The target is an archaeal transposase InsH N-terminal domain-containing protein: MALKEDRIGQTWLVPQRLIDFIPGNHICYFVANLVEELDFREIDQKYMHTPGEAAYSRRMLLRIVIMASIDGIFSSRRIARLAEENLVYMYLSGMDKPDFRTINRFKIECGDQIEEAFKMTVKIARKWKL

The starting binder is a nanobody, numbered sequentially like the target: EVQLVESGGGLVQAGGSLRLSCAASGSTLSPDITRWYRQAPGKQRELVASIVLDEYTFYVDSVKGRFTISRDNAENTLYLQMNSLKPEDTAVYYCWDFSPGTGGLGYWGQGTQVTVSS

A model of the two together, with the target as the first chain:
């Protein structure tokens, strides 16, 4: 059996997309598409009137929180670290790097009107047998 | 790979109805997400309706109460029933099928023209 070449530090000659490195059947693509279906008008209205809330897309924050729930990760600090270091979370965050305070405020300020989205986390995991 | 062919488009007077069909072949339509999009001349393609997890339906506000998305899994076909059509509904309508192996890009049909005269 021949050893594989160790390629740490190799320079890539062609620009790459994050999706080129994430398996094409990853559940994150379903999460991204699911969040596009959801109506954020009520949530956006609530946030427009809350000081300090406008920096990040509500869709983006929901994508990473839903993905984290599927992964069994609930700590806002861990989610923030994943958005910095993990290809899947970097894809879902659109390369934004929300800190844990931003994520935590979003989770706390989710109203009853988006609670249905979080209940879909259980259904998503069951359908994909996670 | 799934191949998608839309049909049922045409010219209709305002207030009329059309039923669009999207026949899938080569593979079954995804049980995860299927959608209808539309693109009017000079505008971006927009989501019209979707079925998620074979259970949840979503519609853009401008078509709620007028359009109905449905599937016939035995016929491997997605439908869009369009009632009370308005000139603003004039567009090329596309079906789209989520496929887990496509990196979220899915598969597109080639489109069917819907023209609503006033």
């Amino acid at each position: 059996m021949a050893l594989k070449e160790d390629r740490i530090g190799q320079t890539w000659l062609v620009p790459q997309r994050l999706i080129d490195f994430i398996p094409g059947n990853h559940i994150c693509y379903f999460v991204a598409n699911l969040v596009e279906e959801l109506d954020f008008r009520e949530i956006d209205q609530k946030y427009m009137h809350t000081p300090g809330e406008a920096a990040y897309s509500r869709r983006m924050l929901l994508r990473i929180v839903i993905m984290a729930s599927i992964d069994g990760i609930f700590s806002s600090r861990r989610i923030a670290r994943l958005a910095e270091e993990n290809l899947v979370y970097m894809y879902l965050s659109g390369m934004d790097k929300p800190d844990f305070r931003t994520i935590n405020r979003f989770k706390i300020e989710c109203g009853d009107q988006i609670e249905e989205a979080f209940k879909m986390t259980v259904k998503i995991a069951r359908k994909w047998k996670l | 790979e799934v191949q998608l062919v839309e049909s049922g488009g045409g010219l209709v007077q305002a207030g009329g109805s059309l039923r669009l069909s999207c026949a899938a072949s080569g593979s079954t339509l995804s049980p995860d997400i299927t959608r209808w999009y539309r693109q009017a001349p000079g505008k971006q393609r927009e989501l019209v309706a979707s079925i998620v997890l074979d259970e949840y339906t979503f519609y853009v506000d401008s078509v709620k109460g007028r359009f109905t998305i449905s599937r016939d899994n035995a016929e491997n076909t997605l439908y869009l029933q369009m009632n009370s059509l308005k000139p603003e509904d004039t567009a090329v309508y596309y079906c789209w099928d989520f496929s887990p192996g496509t990196g979220g890009l899915g598969y597109w049909g080639q489109g069917t023209q819907v023209t609503v005269s006033s």

All structures and effects on binding described here are computed estimates, untested by experiment.

## Trial 1: position 101

Leucine goes in place of the binder's Gly101, which in CDR3 grazes the target's Gly24 and Asn25. The replacement likely disfavors complex formation, and the starting design remains the current lead. Leucine only brushes Gly24, while the binder's Gly103 loses its backbone hydrogen bond to that residue. The loop may need glycine's flexibility here.

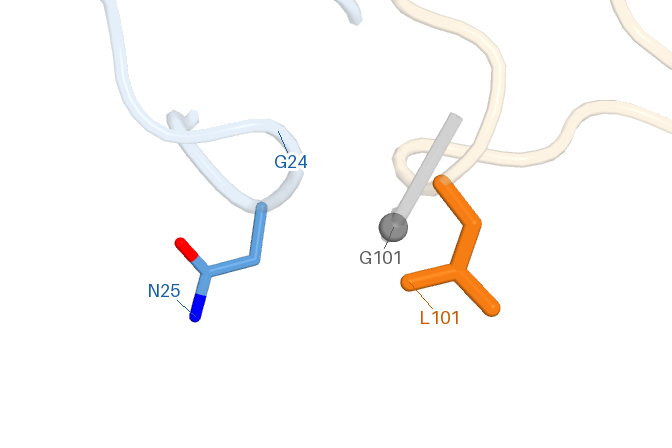
Leucine in place of Gly101 near Gly24 and Asn25, with the old side chain gray, the new one orange and target residues blue. Dashes in these pictures mark polar contacts in a single prediction; the text follows the consensus of the predictions, so the two can differ.

## Trial 2: position 103

Arginine goes in place of Gly103, whose backbone hydrogen-bonds to the target's Gly24. Placed in the current lead, it shifts predicted binding favorably and is kept. Arginine preserves that bond, packs against the target's Ile19, Gly24 and Tyr29, and hydrogen-bonds to the backbone of Ile19 and Ile22. Its length probably lets it reach carbonyl oxygens, natural partners for a guanidinium group.

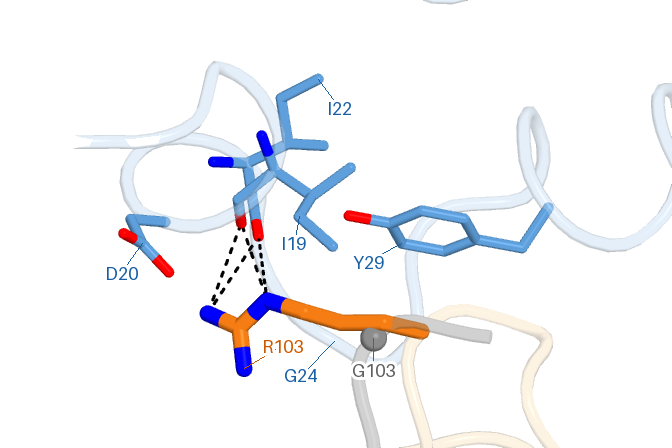
Arginine in place of Gly103, with the target's Ile19, Ile22, Gly24 and Tyr29.

## Trial 3: positions 32, 58, 98 and 102

Tyrosine goes in place of both Asp32 and Phe98, tryptophan in place of Phe58, and valine in place of Thr102. Asp32 and Phe98 share the target's Phe30 and Trp128, Phe58 rests on its Glu37, Leu38 and Met120, and Thr102 bonds to Gly24 through the backbone.

Predicted binding goes down sharply, and the set is dropped. Tyr32 loses aspartate's hydrogen bond to Trp128. Tyr98 bonds to the backbone of the target's Phe30 but leaves Tyr29 and Trp128, Trp58 trades its packing for a hydrogen bond, and Val102 merely grazes Gly24. The new bonds apparently cannot repay the lost contacts, though no single replacement can be blamed.

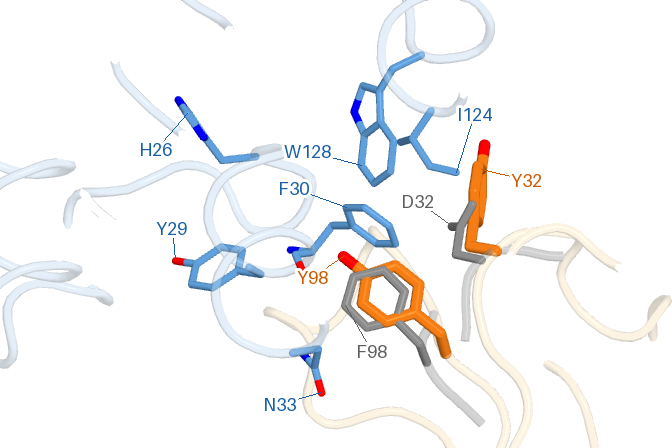
Tyrosine in place of Phe98 and Asp32, with the target's Tyr29, Phe30, Asn33 and Trp128.

## Trial 4: position 96

Asparagine goes in place of Trp96, a CDR3 residue in faint contact with the target's Asn33. In this variant the modeled interaction is weakened, so tryptophan stays. Asparagine makes no lasting contact, the binder's Arg35 loses part of its hold on Asn33, and Phe98 leaves the target's Trp128. The large ring probably braces its neighbors.

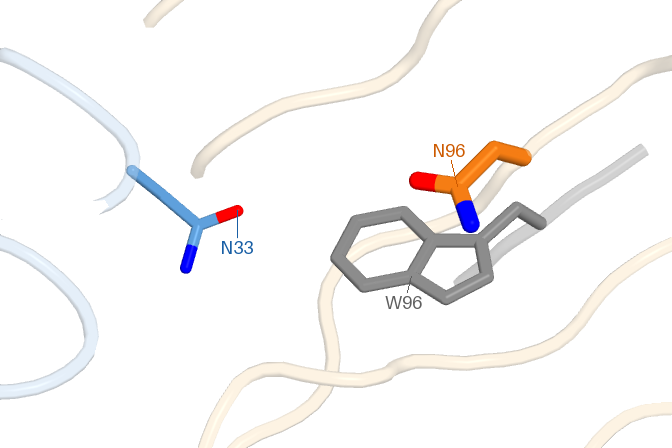
Asparagine in place of Trp96, beside the target's Asn33.

## Trial 5: positions 33, 53 and 103

Methionine goes in place of both Ile33 and Leu53, and threonine in place of Arg103. Ile33 lies against the target's Phe30 and Asn33, Leu53 against Met120, Lys123 and Ile124, and Arg103 reaches Ile19 and Ile22.

Relative to the current lead, the predicted interaction is neither stronger nor weaker, and the set is not adopted. Thr103 gives up Ile19 and Ile22, and Met53 gives up Met120, but Met33 and the binder's Val52 both gain the target's Leu34. Added nonpolar packing may offset the losses.

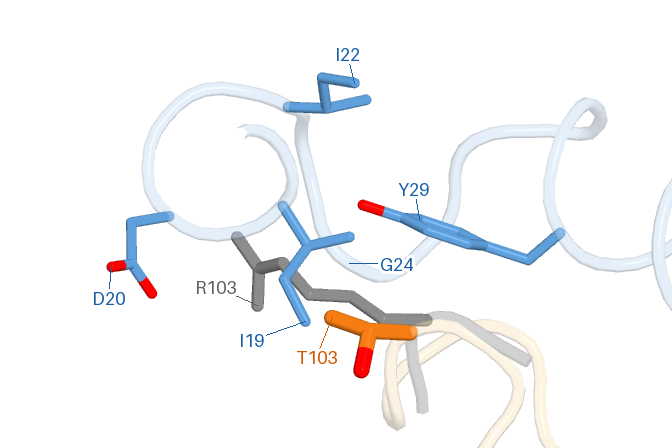
Threonine in place of Arg103, with the target's Ile19, Ile22, Gly24 and Tyr29.

## Trial 6: positions 32, 53, 58 and 98

Threonine goes in place of both Asp32 and Leu53, glycine in place of Phe58, and asparagine in place of Phe98. Together the old residues cover the target's Tyr29, Phe30, Glu37, Met120, Ile124 and Trp128, among others.

The prediction is a worse binder, and the current lead stands. Gly58 has no steady partner, Asn98 only skims the target, and Thr32 lacks the hydrogen bond to Trp128. Thr53 gains a backbone bond to the target's Lys127 but leaves Met120 and Lys123. Smaller side chains probably leave this largely nonpolar surface poorly covered.

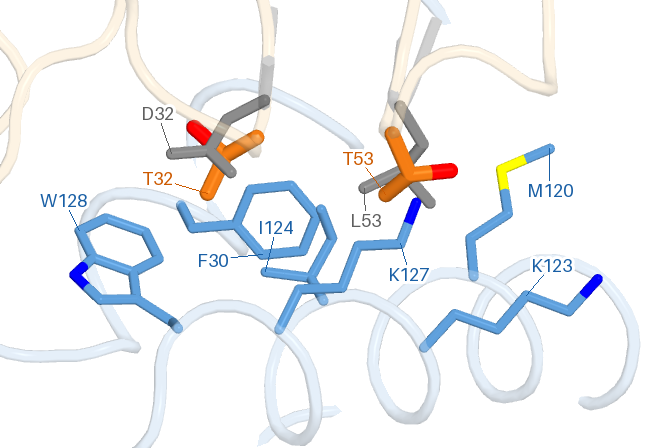
Threonine in place of Leu53 and Asp32, with the target's Phe30, Met120, Ile124, Lys127 and Trp128.

## Trial 7: positions 56, 100 and 104

Proline goes in place of Tyr56, leucine in place of Pro100, and serine in place of Gly104. Tyr56 packs on the target's Met120 and hydrogen-bonds to Lys123, Pro100 touches Trp128, and the Gly104 backbone bonds to Asn33.

Together they likely disfavor complex formation strongly, and none is retained. The variant cannot be placed reliably on the target, so contacts offer no explanation. Proline in CDR2 or the loss of glycine in CDR3 could distort a loop, but that is conjecture.

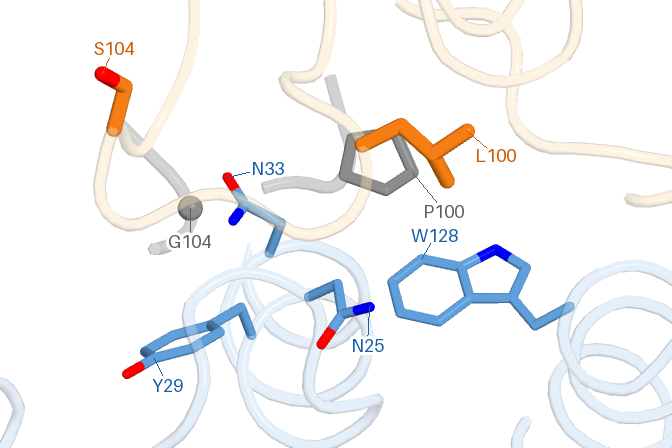
Leucine in place of Pro100 and serine in place of Gly104, laid onto the earlier pose near the target's Asn25, Tyr29, Asn33 and Trp128.

## Trial 8: position 30

Glutamine goes in place of Ser30, a CDR1 residue without a steady partner. Placed in the current lead, it leaves predicted binding about where it was and is not kept. Glutamine grazes the target's Lys127, and the binder's Asp32 gains a salt bridge there, while Phe98 loses the target's Asn33. These shifts may cancel.

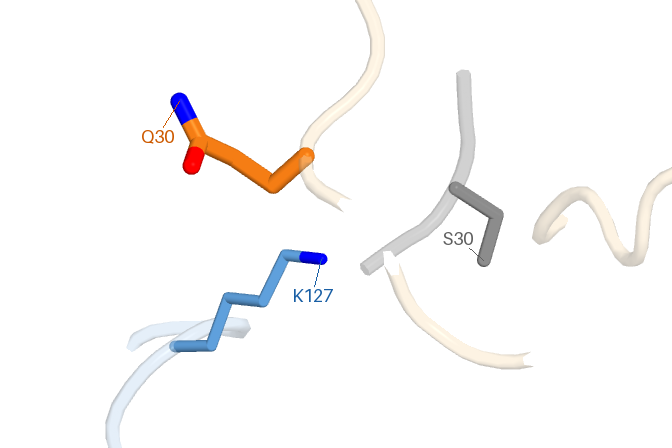
Glutamine in place of Ser30 near the target's Lys127, with the old binder laid onto the new pose.

## Trial 9: positions 30, 33 and 52

Glutamine goes in place of Ser30, phenylalanine in place of Ile33, and leucine in place of Val52. Ser30 has no regular contact, while Ile33 and Val52 share the target's Phe30 and touch its Asn33 and Glu37, respectively.

Predicted binding goes up, and this variant becomes the current lead. Phe33 extends to the target's Leu34 and Glu37, Leu52 bridges Phe30, Met120 and Ile124, and the binder's Asp32 pairs with Lys127. Since glutamine alone changes little, the larger hydrophobic pair probably accounts for the gain by fitting the target's helices more fully.

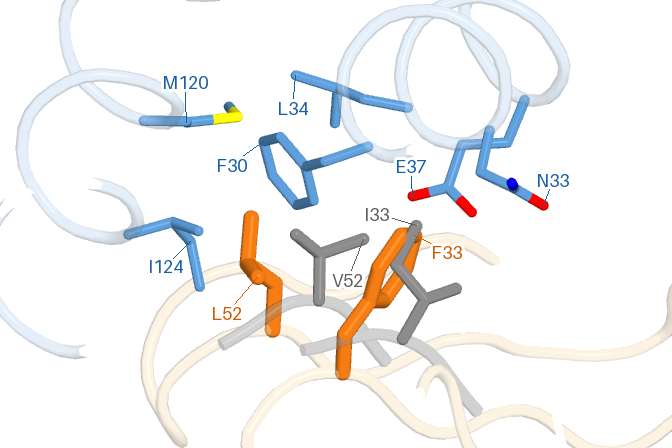
Phenylalanine in place of Ile33 and leucine in place of Val52, with the target's Phe30, Leu34, Glu37, Met120 and Ile124.

## Trial 10: positions 33, 35 and 53

Tyrosine goes in place of Phe33, leucine in place of Arg35, and phenylalanine in place of Leu53. Phe33 spans the target's Phe30, Asn33, Leu34 and Glu37. Arg35 hydrogen-bonds to Asn33 and forms a salt bridge with Glu37, and Leu53 lies on Lys123 and Ile124.

In this variant the modeled interaction is greatly weakened, and the set is discarded. Tyr33 keeps only Phe30 and Leu34, although Phe53 adds the target's Lys127. Leu35 touches Glu37 but can neither balance its charge nor bond to Asn33, a plausible but unisolated cause.

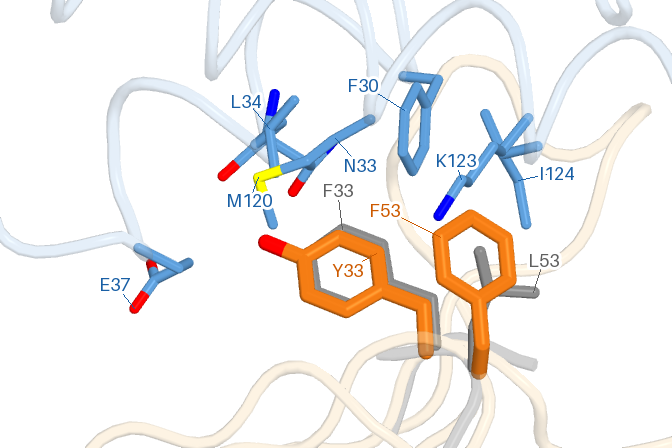
Tyrosine in place of Phe33 and phenylalanine in place of Leu53, with the target's Phe30, Leu34, Glu37, Lys123 and Ile124.

## Trial 11: positions 31, 34, 57 and 100

Isoleucine goes in place of both Pro31 and Thr57, methionine in place of Thr34, and leucine in place of Pro100. Only Pro100 has a steady partner, the target's Trp128.

Relative to the current lead, the predicted interaction is stronger, and all four are carried forward. Leu100 reaches the target's Asn25 and Leu130 as well as Trp128, and the binder's Gln30 settles on Trp128. The other three remain out of contact, so any contribution from them is probably indirect. Leucine at 100 evidently does not cause the trial 7 result by itself.

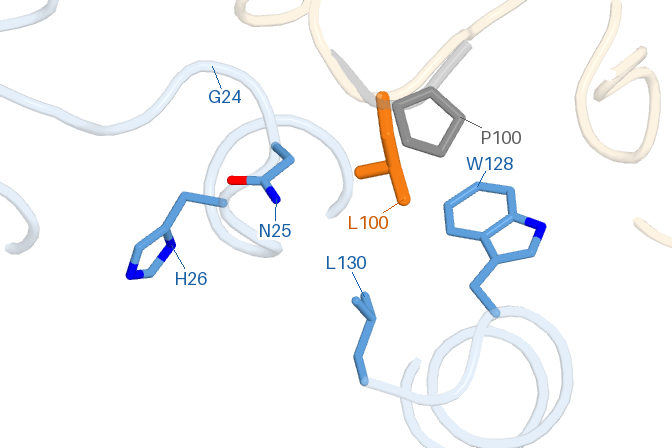
Leucine in place of Pro100, with the target's Asn25, Trp128 and Leu130.

## Trial 12: positions 33, 58 and 101

Histidine goes in place of Phe33, glutamine in place of Phe58, and leucine in place of Gly101. Both phenylalanines touch the target's Glu37, Phe33 also covers Phe30, Asn33 and Leu34, and Gly101 bonds to the Gly24 backbone.

The prediction is a much worse binder, and the current lead is unchanged. No dependable binding arrangement emerges to explain it. Leu101 is already unfavorable alone, and making two nonpolar positions polar may add to the cost.

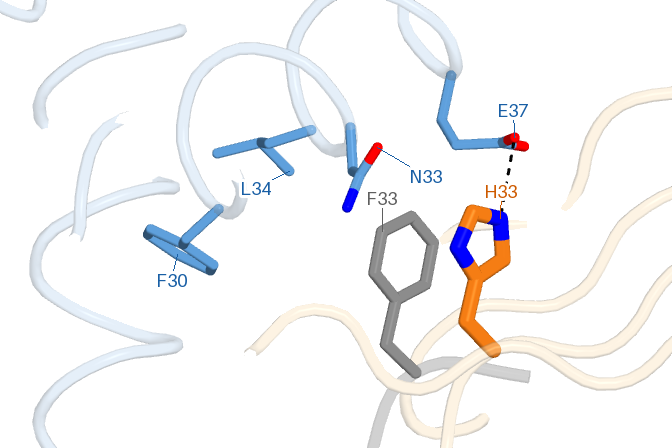
Histidine in place of Phe33, with the target's Phe30, Asn33, Leu34 and Glu37.

## Trial 13: positions 32, 52, 53 and 98

Isoleucine goes in place of Asp32, valine in place of Leu52, phenylalanine in place of Leu53, and tyrosine in place of Phe98. Asp32 bonds to the target's Lys127 and Trp128, the leucines share Ile124, and Phe98 contacts Tyr29, Phe30, Asn33 and Trp128.

The combination likely disfavors complex formation by a wide margin and is set aside. Ile32 forfeits both polar bonds, Val52 retreats from the target's Phe30 and Met120, and Phe53 adds Lys127. Tyr98 again bonds to the Phe30 backbone while leaving Tyr29 and Trp128, suggesting that its hydroxyl pulls the ring out of position.

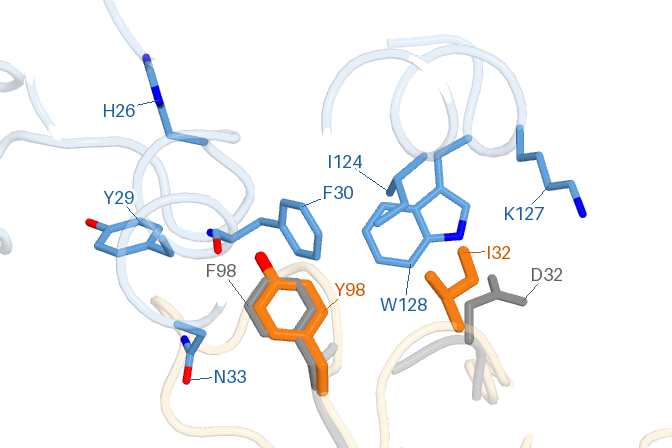
Tyrosine in place of Phe98 and isoleucine in place of Asp32, with the target's Tyr29, Phe30, Lys127 and Trp128.

## Trial 14: position 58

Isoleucine goes in place of Phe58, which in CDR2 rests on the target's Glu37. Placed in the current lead, it leaves predicted binding essentially unchanged, and phenylalanine stays. Isoleucine makes the same contact, so an aromatic ring seems unnecessary here.

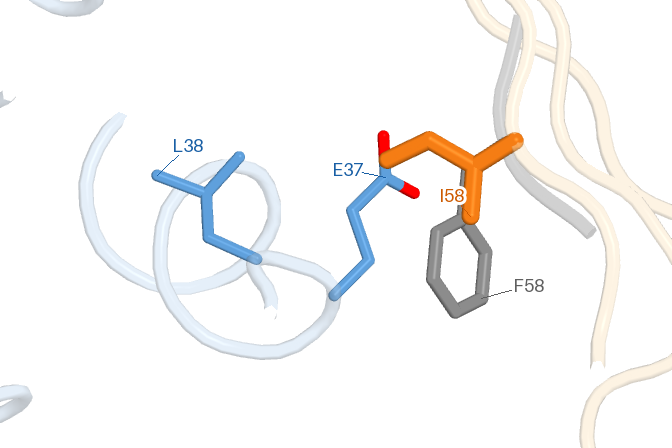
Isoleucine in place of Phe58, with the target's Glu37 and Leu38.

## Trial 15: position 34

Threonine goes in place of Met34, restoring the original residue at a CDR1 position with no steady target contact. Predicted binding goes down, so methionine is retained. Threonine is also out of contact, but the binder's Gln30 leaves the target's Trp128, and its Arg71 approaches the like-charged Lys127. Methionine may support CDR1 from within, and probably contributes to the gain in trial 11.

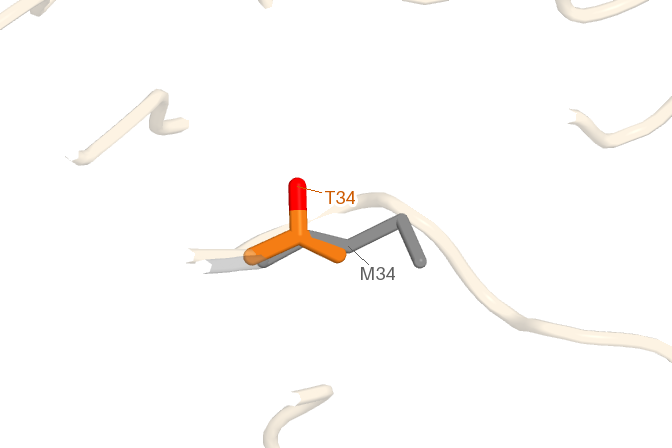
Threonine in place of Met34, with no target residue close enough to draw.

## Trial 16: position 100

Tyrosine goes in place of Leu100, which packs against the target's Asn25, Trp128 and Leu130. In this variant the modeled interaction is weakened, and leucine stays. Tyrosine touches the same residues, so the contacts do not explain the decline.

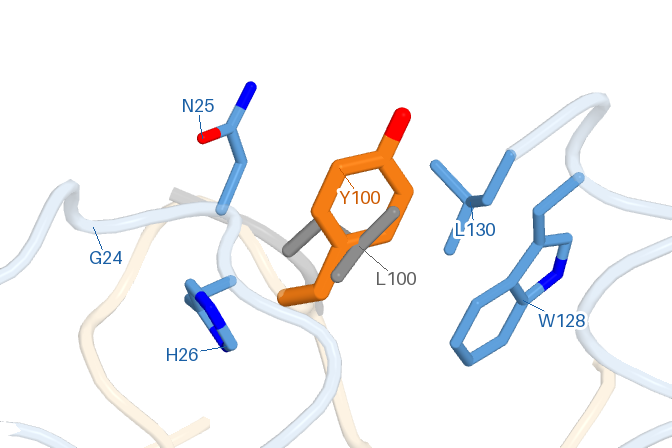
Tyrosine in place of Leu100, with the target's Asn25, Trp128 and Leu130.

## What the predictions favor

The best design comes from trial 11 and is predicted to bind far better than the start: EVQLVESGGGLVQAGGSLRLSCAASGSTLQIDFMRWYRQAPGKQRELVASILLDEYIFYVDSVKGRFTISRDNAENTLYLQMNSLKPEDTAVYYCWDFSLGTRGLGYWGQGTQVTVSS

It carries Gln30, Ile31, Phe33, Met34, Leu52, Ile57, Leu100 and Arg103, and its interface is modeled with confidence.

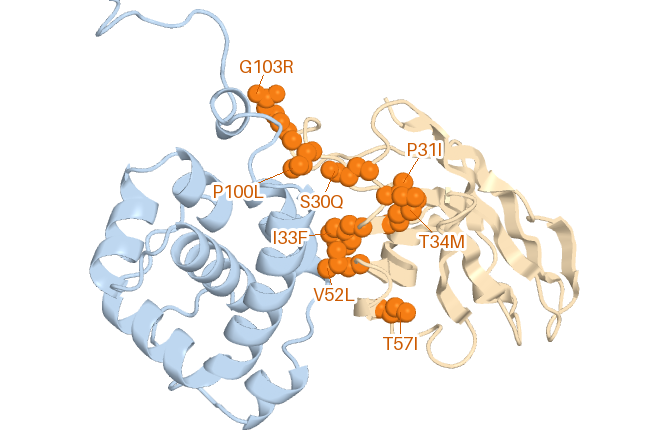
The final complex, with the target pale blue, the binder pale orange and side chains that differ from the start as orange spheres.

The predictions favor a hydrophobic center: binder Phe33, Leu52, Leu53 and Phe98 over the target's Phe30, Leu34, Met120, Ile124 and Trp128, with Leu100 extending to Leu130. Around it they favor complementary charges, pairing binder Asp32 with Lys127, Arg35 with Glu37, Glu55 with Lys123 and Asp61 with Arg41. A long hydrogen-bond donor at binder position 103 suits the target's backbone at Ile19 and Ile22, while Trp96 and Met34 seem to provide support from behind.

The clearest things to avoid in the binder are leucine at 101, asparagine at 96, threonine at 34 and tyrosine at 100, each predicted to weaken binding on its own. Removing the charge at 32 or 35, or putting polar groups on the rings at 33 or 98, also looks unfavorable, though that evidence comes only from combined replacements.